# Designing a minibinder against yeast YML079W

The target is the uncharacterized protein YML079W from Saccharomyces cerevisiae.

Target sequence: MSANVQEAANAAIEPASFVKVPMPEPPSSLQQLINDWQLIKHREGGYFKETDRSPYTMEVEKPVNGGSGNTEMVTRNQSTLIYYLLTPDSPIGKFHKNINRIIHILQRGKGQYVLVYPDGQVKSFKVGFDYKNGEVSQWVVPGGVFKASFLLPNEEFDNGFLISEVVVPGFDFEDHTFLKGEDELKHLVGPEKAAELAFLA

Starting binder: MPKIGIKNREDLEEVIREAEGMNREQLQALQKQAREEFLTDPDMTEEEEELYKELKRALNEIAKQQ

Folding the sequences together gives this model.
Amino acid sequence: MSANVQEAANAAIEPASFVKVPMPEPPSSLQQLINDWQLIKHREGGYFKETDRSPYTMEVEKPVNGGSGNTEMVTRNQSTLIYYLLTPDSPIGKFHKNINRIIHILQRGKGQYVLVYPDGQVKSFKVGFDYKNGEVSQWVVPGGVFKASFLLPNEEFDNGFLISEVVVPGFDFEDHTFLKGEDELKHLVGPEKAAELAFLA
Amino acid sequence: MPKIGIKNREDLEEVIREAEGMNREQLQALQKQAREEFLTDPDMTEEEEELYKELKRALNEIAKQQ
Repeated sequence: MSANVQEAANAAIEPASFVKVPMPEPPSSLQQLINDWQLIKHREGGYFKETDRSPYTMEVEKPVNGGSGNTEMVTRNQSTLIYYLLTPDSPIGKFHKNINRIIHILQRGKGQYVLVYPDGQVKSFKVGFDYKNGEVSQWVVPGGVFKASFLLPNEEFDNGFLISEVVVPGFDFEDHTFLKGEDELKHLVGPEKAAELAFLA
Repeated sequence: MPKIGIKNREDLEEVIREAEGMNREQLQALQKQAREEFLTDPDMTEEEEELYKELKRALNEIAKQQ
């Protein structure tokens, strides 16, 4: 199956003008979707809504701070589900990571993901339904990997990019960490790559 | 739901103290509100992020006792 992130073709990072300088407001069709679905601005960028949080819980081992190999038992909802939307007025999802893996599913439009691994490896791939040209429509980001995304121009969805995210075990914001600015990025990937990726931090 | 708005440790300790008296429904609403604030406040500082995570851990512990 060529839908796996590890099998996706590495893509050049060439953000469009509205990614570099976001527009003041979304196209009217996307604004209508935001209103109708009650999507709200995410601090990382874009809009989101949690549409499901499993009432069933599970106990999971969570690493204790510092990565010492010690763990603790924590309770989590079994799963969570969100919509996430990038628009020309909010075209970037800034770098962040989650302790647990996140399943991503394309709904409409086109975007691009950039992953930064703990060892400094950078992977970037395009998201869309044109599989013959290397676009993926399902992808899993491993736990502990920084991810960011940006909107790609497209007519099919009025320059929008809509996905679903499933987290198993379910999302808990204790597990979420933003990348702390360009200095952390330079440490991970070196100064040249950090300059290229700075618009995502 | 009312905004929590934790800015410092004194705010955090007050919210935790209040949470210890909450029933299950109230505690769930507080947890939901904290999650929404963490994910949506564009001006949240790194210090405030850590305070919210401390709150989350405390709320998880209080919920275990119910």

Every structure and binding outcome here comes from computation, and none is measured.

## The end of helix 2 and its loop

Q: Is predicted binding diminished in the binder variant Leu39Thr + Met44Gln?

A: Yes, greatly, so the starting binder remains the working design. Thr39 keeps leucine's backbone hydrogen bonds but loses target Phe171, while Gln44 hydrogen-bonds to target Arg43, where methionine packs. This trial cannot separate the two edits.

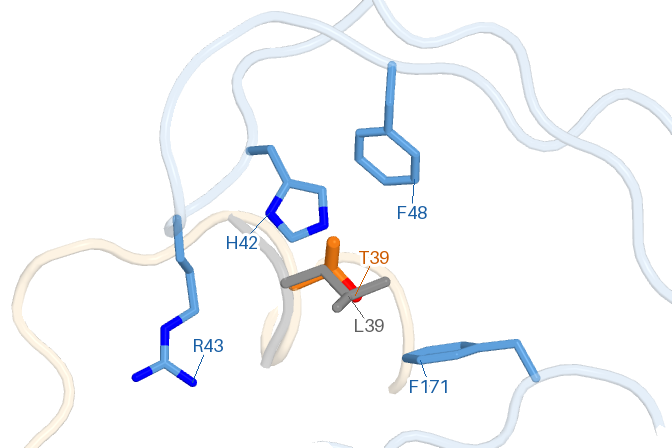
Leu39Thr near target His42, Arg43, Phe48 and Phe171, with the old side chain gray, the new one orange and target residues blue. Throughout, dashed lines are the polar contacts of just the one model drawn; some don't hold up in repeat predictions, and the text doesn't count them.

Q: Which way does Asp41Glu move binding?

A: Neither way, by prediction, and Asp41 stays. Both loop residues bond to target Arg43 through their backbone, which probably makes side-chain length unimportant.

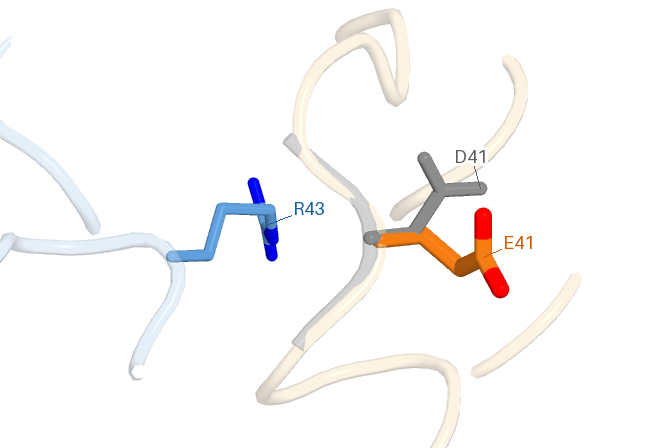
Asp41Glu beside target Arg43.

## The faces of helices 2 and 3

Q: Where does Lys56Tyr stand relative to the working design?

A: Behind it in predicted binding. On helix 3, tyrosine still lies against target Asp172 and Phe173, but nothing replaces lysine's salt bridge to Asp172. A bulky ring may suit this partly polar spot poorly.

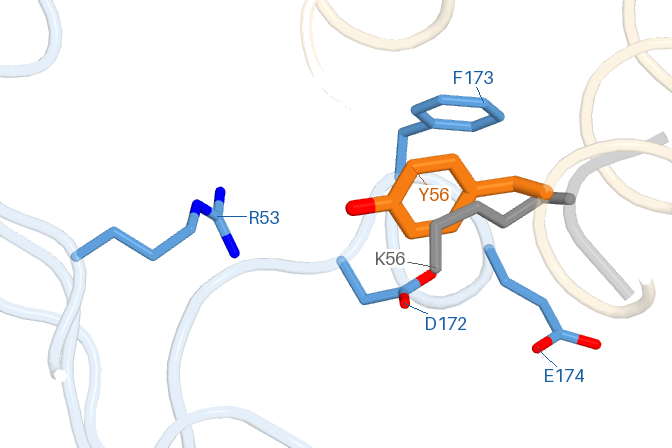
Lys56Tyr among target Arg53, Asp172, Phe173 and Glu174.

Q: Does Glu49Trp + Lys56Trp improve or worsen binding?

A: It worsens predicted binding sharply. Trp49 touches target Arg43 and Phe178 but forfeits the salt bridge to Arg43, and Trp56 trades the bridge to target Asp172 for a hydrogen bond. Large rings may be awkward beside these charges, though either edit could be responsible.

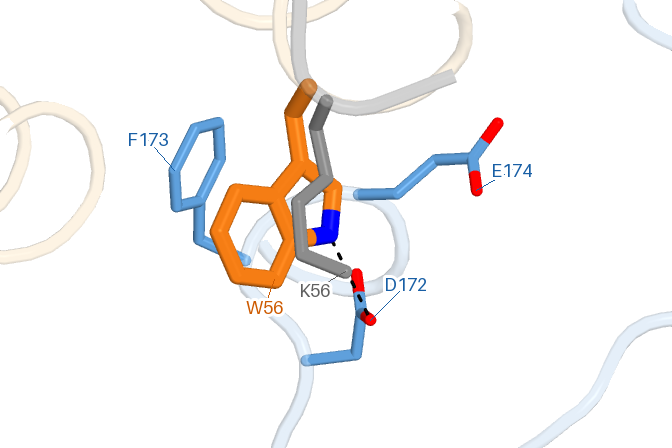
Lys56Trp with target Asp172, Phe173 and Glu174.

Q: Is binding diminished with Leu39Asn + Tyr52Leu?

A: Yes, modelled binding falls. Asn39 loses leucine's contact with target Phe171, while Leu52 settles against target Phe173, which tyrosine only grazes. Binder Arg35 also loses its salt bridge to target Glu50, so the cause is unresolved.

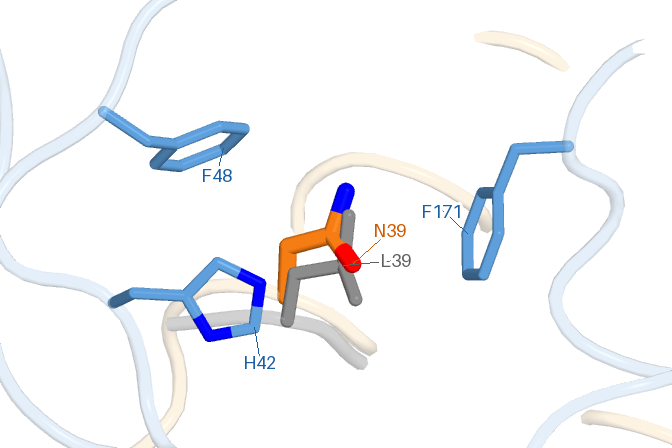
Leu39Asn near target His42, Phe48 and Phe171.

Q: In which direction does Arg35Met + Phe38Tyr take binding?

A: Slightly upward in the prediction, and both helix 2 edits enter the working design. Met35 gives up the salt bridge to target Glu50, but removes a positive charge near target Arg53 and reaches target Phe171. Tyr38 keeps phenylalanine's packing, adds target Phe178 and hydrogen-bonds to target His176. Less repulsion, the new hydroxyl, or both may help.

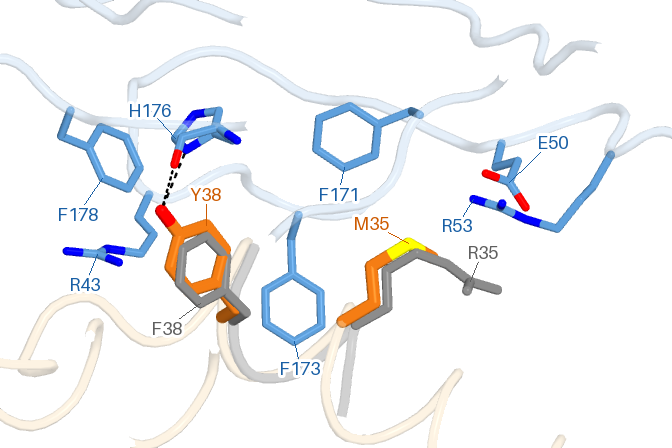
Arg35Met + Phe38Tyr among target Glu50, Arg53, Phe171, Phe173, His176 and Phe178.

Q: How does Lys53Val compare with the working design?

A: Its computed binding is far behind. Lysine on helix 3 lies along target Phe173 and Glu174 and bonds to the backbone of target His176. Valine retains only the Glu174 contact, suggesting that reach and a hydrogen-bond donor matter here.

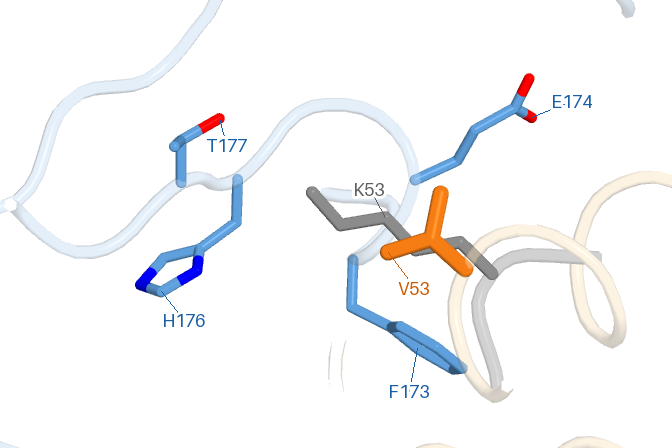
Lys53Val with target Phe173, Glu174, His176 and Thr177.

Q: Does Lys56Gln help or hurt binding?

A: It helps, by prediction, and is carried forward. Glutamine stays against target Asp172 and Phe173, replacing the salt bridge to Asp172 with a hydrogen bond, and binder Lys53 gains a bond to target Thr177. A medium-length polar side chain apparently serves well without a charge.

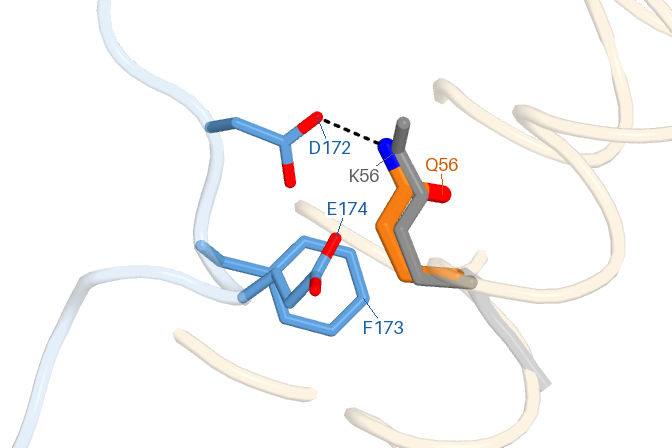
Lys56Gln beside target Asp172, Phe173 and Glu174.

## The ends of helix 3

Q: Does Glu46Asp diminish binding?

A: No, predicted binding is about the same, and Glu46 stays. Aspartate keeps the contact with target Lys180 and adds a salt bridge, whose benefit may be offset by the cost of shedding water.

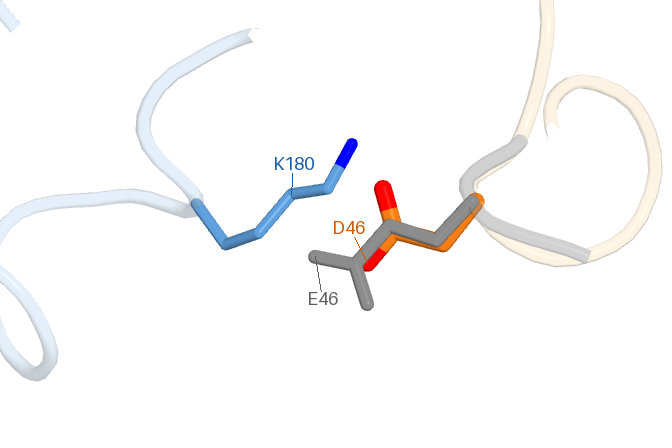
Glu46Asp beside target Lys180.

Q: Which way does binding shift with Lys64Tyr?

A: No real shift is predicted. Lysine only brushes target Glu59, Met73 and Thr75, whereas tyrosine rests on target Thr57 and Thr75. Packing at this edge seems to add little.

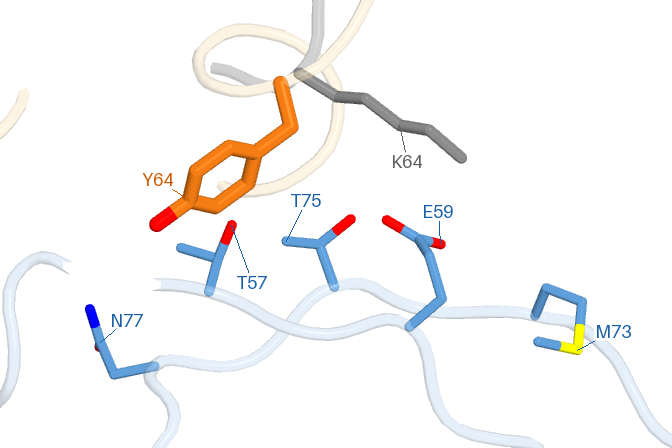
Lys64Tyr near target Thr57, Glu59, Met73 and Thr75.

## The aromatic patch and the rim

Q: Where does Tyr38Gly stand against the working design?

A: Behind it in modelled binding. Glycine preserves the backbone bond to target Arg43 but loses the packing against target Phe173, His176 and Phe178 and the hydrogen bonds to His176. The ring probably anchors this patch, and glycine may also loosen the helix.

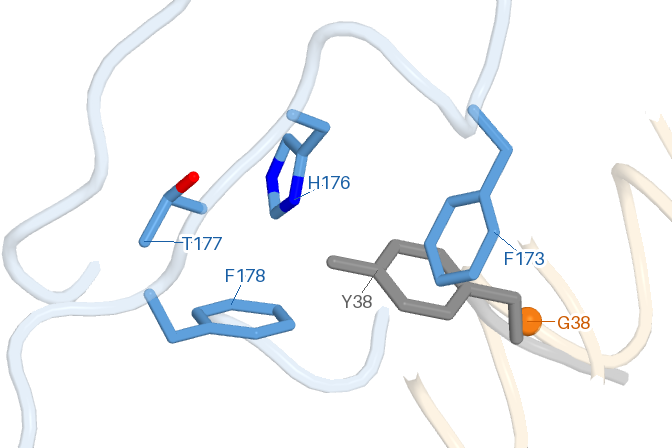
Tyr38Gly facing target Phe173, His176, Thr177 and Phe178.

Q: Is binding better or worse with Glu49Asp?

A: Neither; the prediction looks neutral. The shorter acid no longer lies against target Arg43 but keeps the salt bridge, suggesting that charge matters more than length.

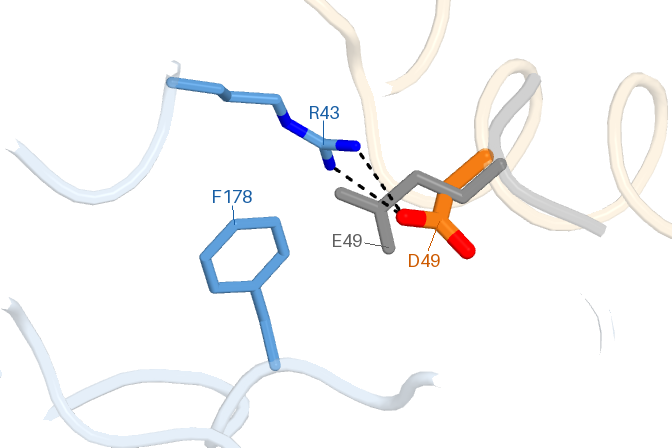
Glu49Asp with target Arg43 and Phe178.

Q: Is binding diminished in the Lys64Ser variant?

A: No, it is expected to hold level. Serine makes no lasting contact with the target, and lysine's glancing ones appear dispensable.

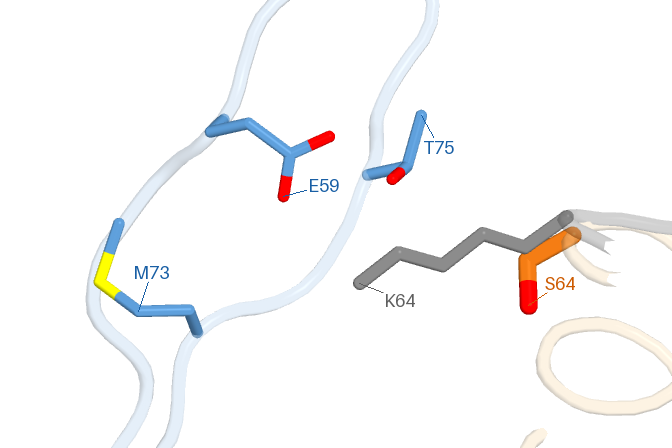
Lys64Ser near target Glu59, Met73 and Thr75.

Q: What direction does binding take with Tyr38Asn?

A: Steeply downward in the model. Asparagine touches target Phe173 and adds a hydrogen bond to target Arg43, but loses target His176 and Phe178. This again points to the ring, although the contacts do not explain why the drop exceeds glycine's.

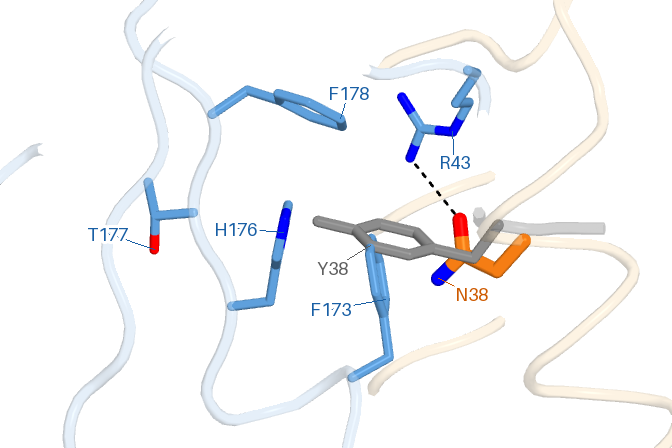
Tyr38Asn among target Arg43, Phe173, His176 and Phe178.

Q: Where does Gln56Ser + Lys64Ala place relative to the working design?

A: Far behind in predicted binding. Ser56 still hydrogen-bonds to target Asp172 but no longer packs against it, and Ala64 merely skims target Thr75. Binder Tyr38 also loses hydrogen bonds. Since position 64 tolerates other edits, serine's shortness is the likelier cause, though it is not tested alone.

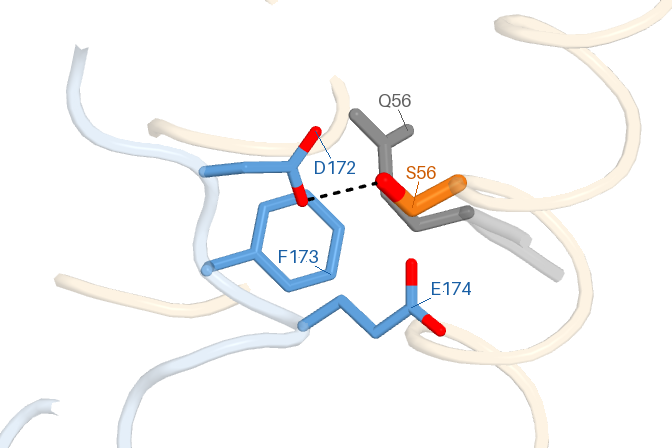
Gln56Ser beside target Asp172, Phe173 and Glu174.

## Around target Ile40 and Phe48

Q: Does Leu39Ser + Pro42Gln improve or worsen binding?

A: Neither, as computed, and the pair is left out. Ser39 loses target Phe171 but keeps the backbone bonds, while Gln42 in the loop leans on target Arg43, which proline hardly reaches. Either Gln42 compensates, or losing Phe171 does not explain the earlier setbacks involving position 39.

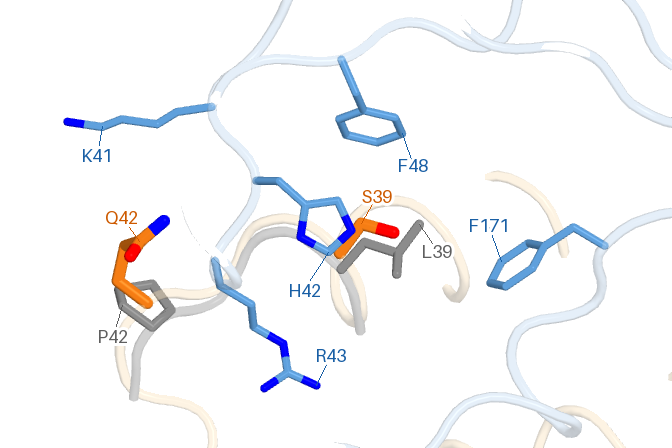
Leu39Ser + Pro42Gln near target His42, Arg43, Phe48 and Phe171.

Q: Does Glu36Ile diminish binding?

A: No, predicted binding is enhanced, and Ile36 joins the working design. Glutamate at this helix 2 position has no stable partner on the target, whereas isoleucine meets target Ile40. With other contacts unchanged, burying more hydrophobic surface is the likely benefit.

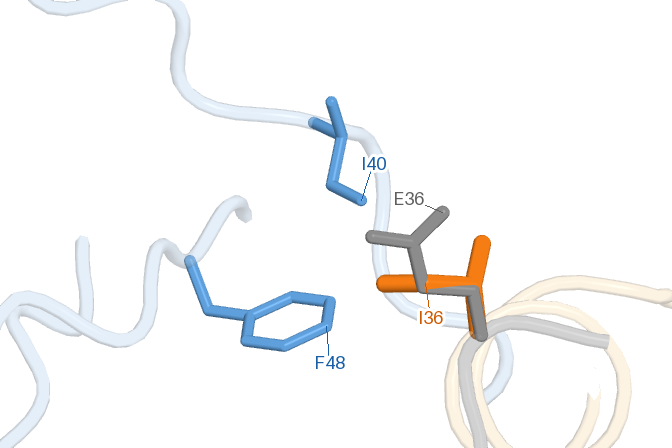
Glu36Ile with target Ile40 and Phe48.

Q: Which way does Thr40Asp move binding?

A: Sharply downward, by prediction. The binder's threonine nestles against target Ile40 and Phe48, while aspartate loses Phe48 and only grazes target residues 40 to 43. A carboxylate is probably costly on this hydrophobic surface.

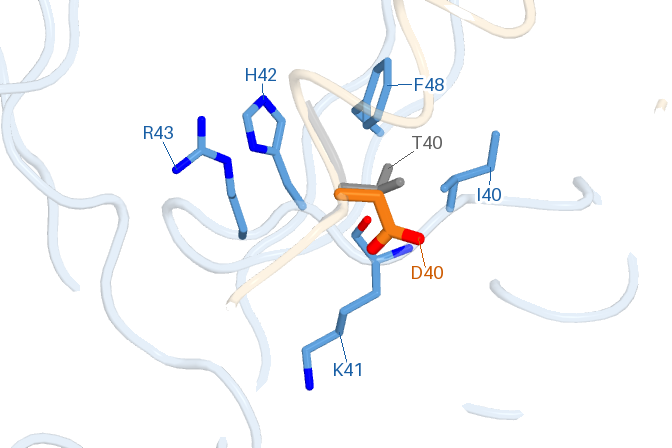
Thr40Asp near target Ile40, Lys41, His42, Arg43 and Phe48.

## Helix 3 beside target Phe173

Q: Where does Tyr52Lys stand relative to the working design?

A: Level in predicted binding, so Tyr52 stays. Lysine contacts target Phe173 more fully than tyrosine does, but binder Tyr38 and Lys53 lose hydrogen bonds, and the changes may cancel.

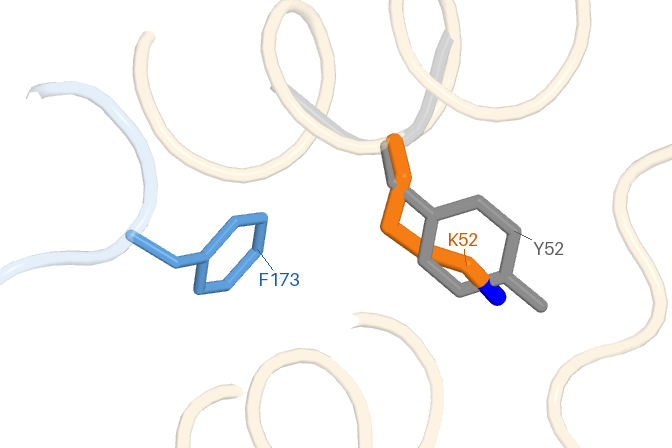
Tyr52Lys beside target Phe173.

## What the target wants

The best design carries Arg35Met + Glu36Ile + Phe38Tyr + Lys56Gln. It is predicted to bind far better than the start, and its interface is modelled with confidence.

Final binder: MPKIGIKNREDLEEVIREAEGMNREQLQALQKQAMIEYLTDPDMTEEEEELYKELQRALNEIAKQQ

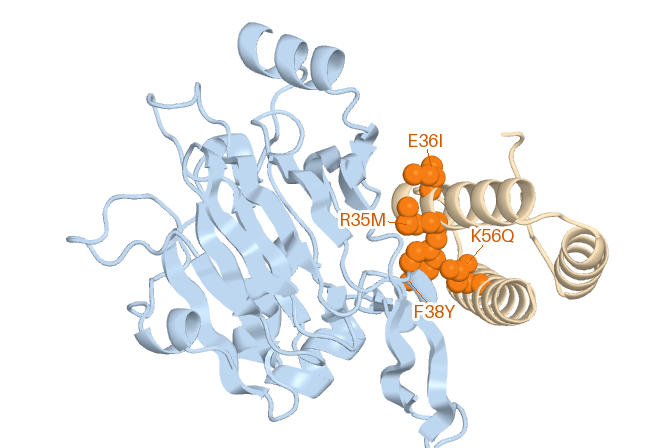
The final complex, with the target pale blue, the binder pale orange and side chains that differ from the start as orange spheres.

On helix 2, the predictions favor an aromatic ring at binder position 38 against target Phe173, His176 and Phe178, with a slight preference for Tyr38 and Met35 together. They also favor hydrophobic Ile36 and uncharged Thr40 against target Ile40. Binder position 39 makes backbone bonds to target His42 and Arg43; leucine is the cautious choice, though it is never edited alone.

On helix 3, they favor a long hydrogen-bond donor at 53 reaching target His176, glutamine at 56 beside target Asp172, and probably an acid at 49 for target Arg43. Binder positions 41, 46, 52 and 64 tolerate the single edits tried.

The predictions argue against small residues at binder position 38, aspartate at 40, valine at 53, and bulky rings or, less certainly, serine at 56.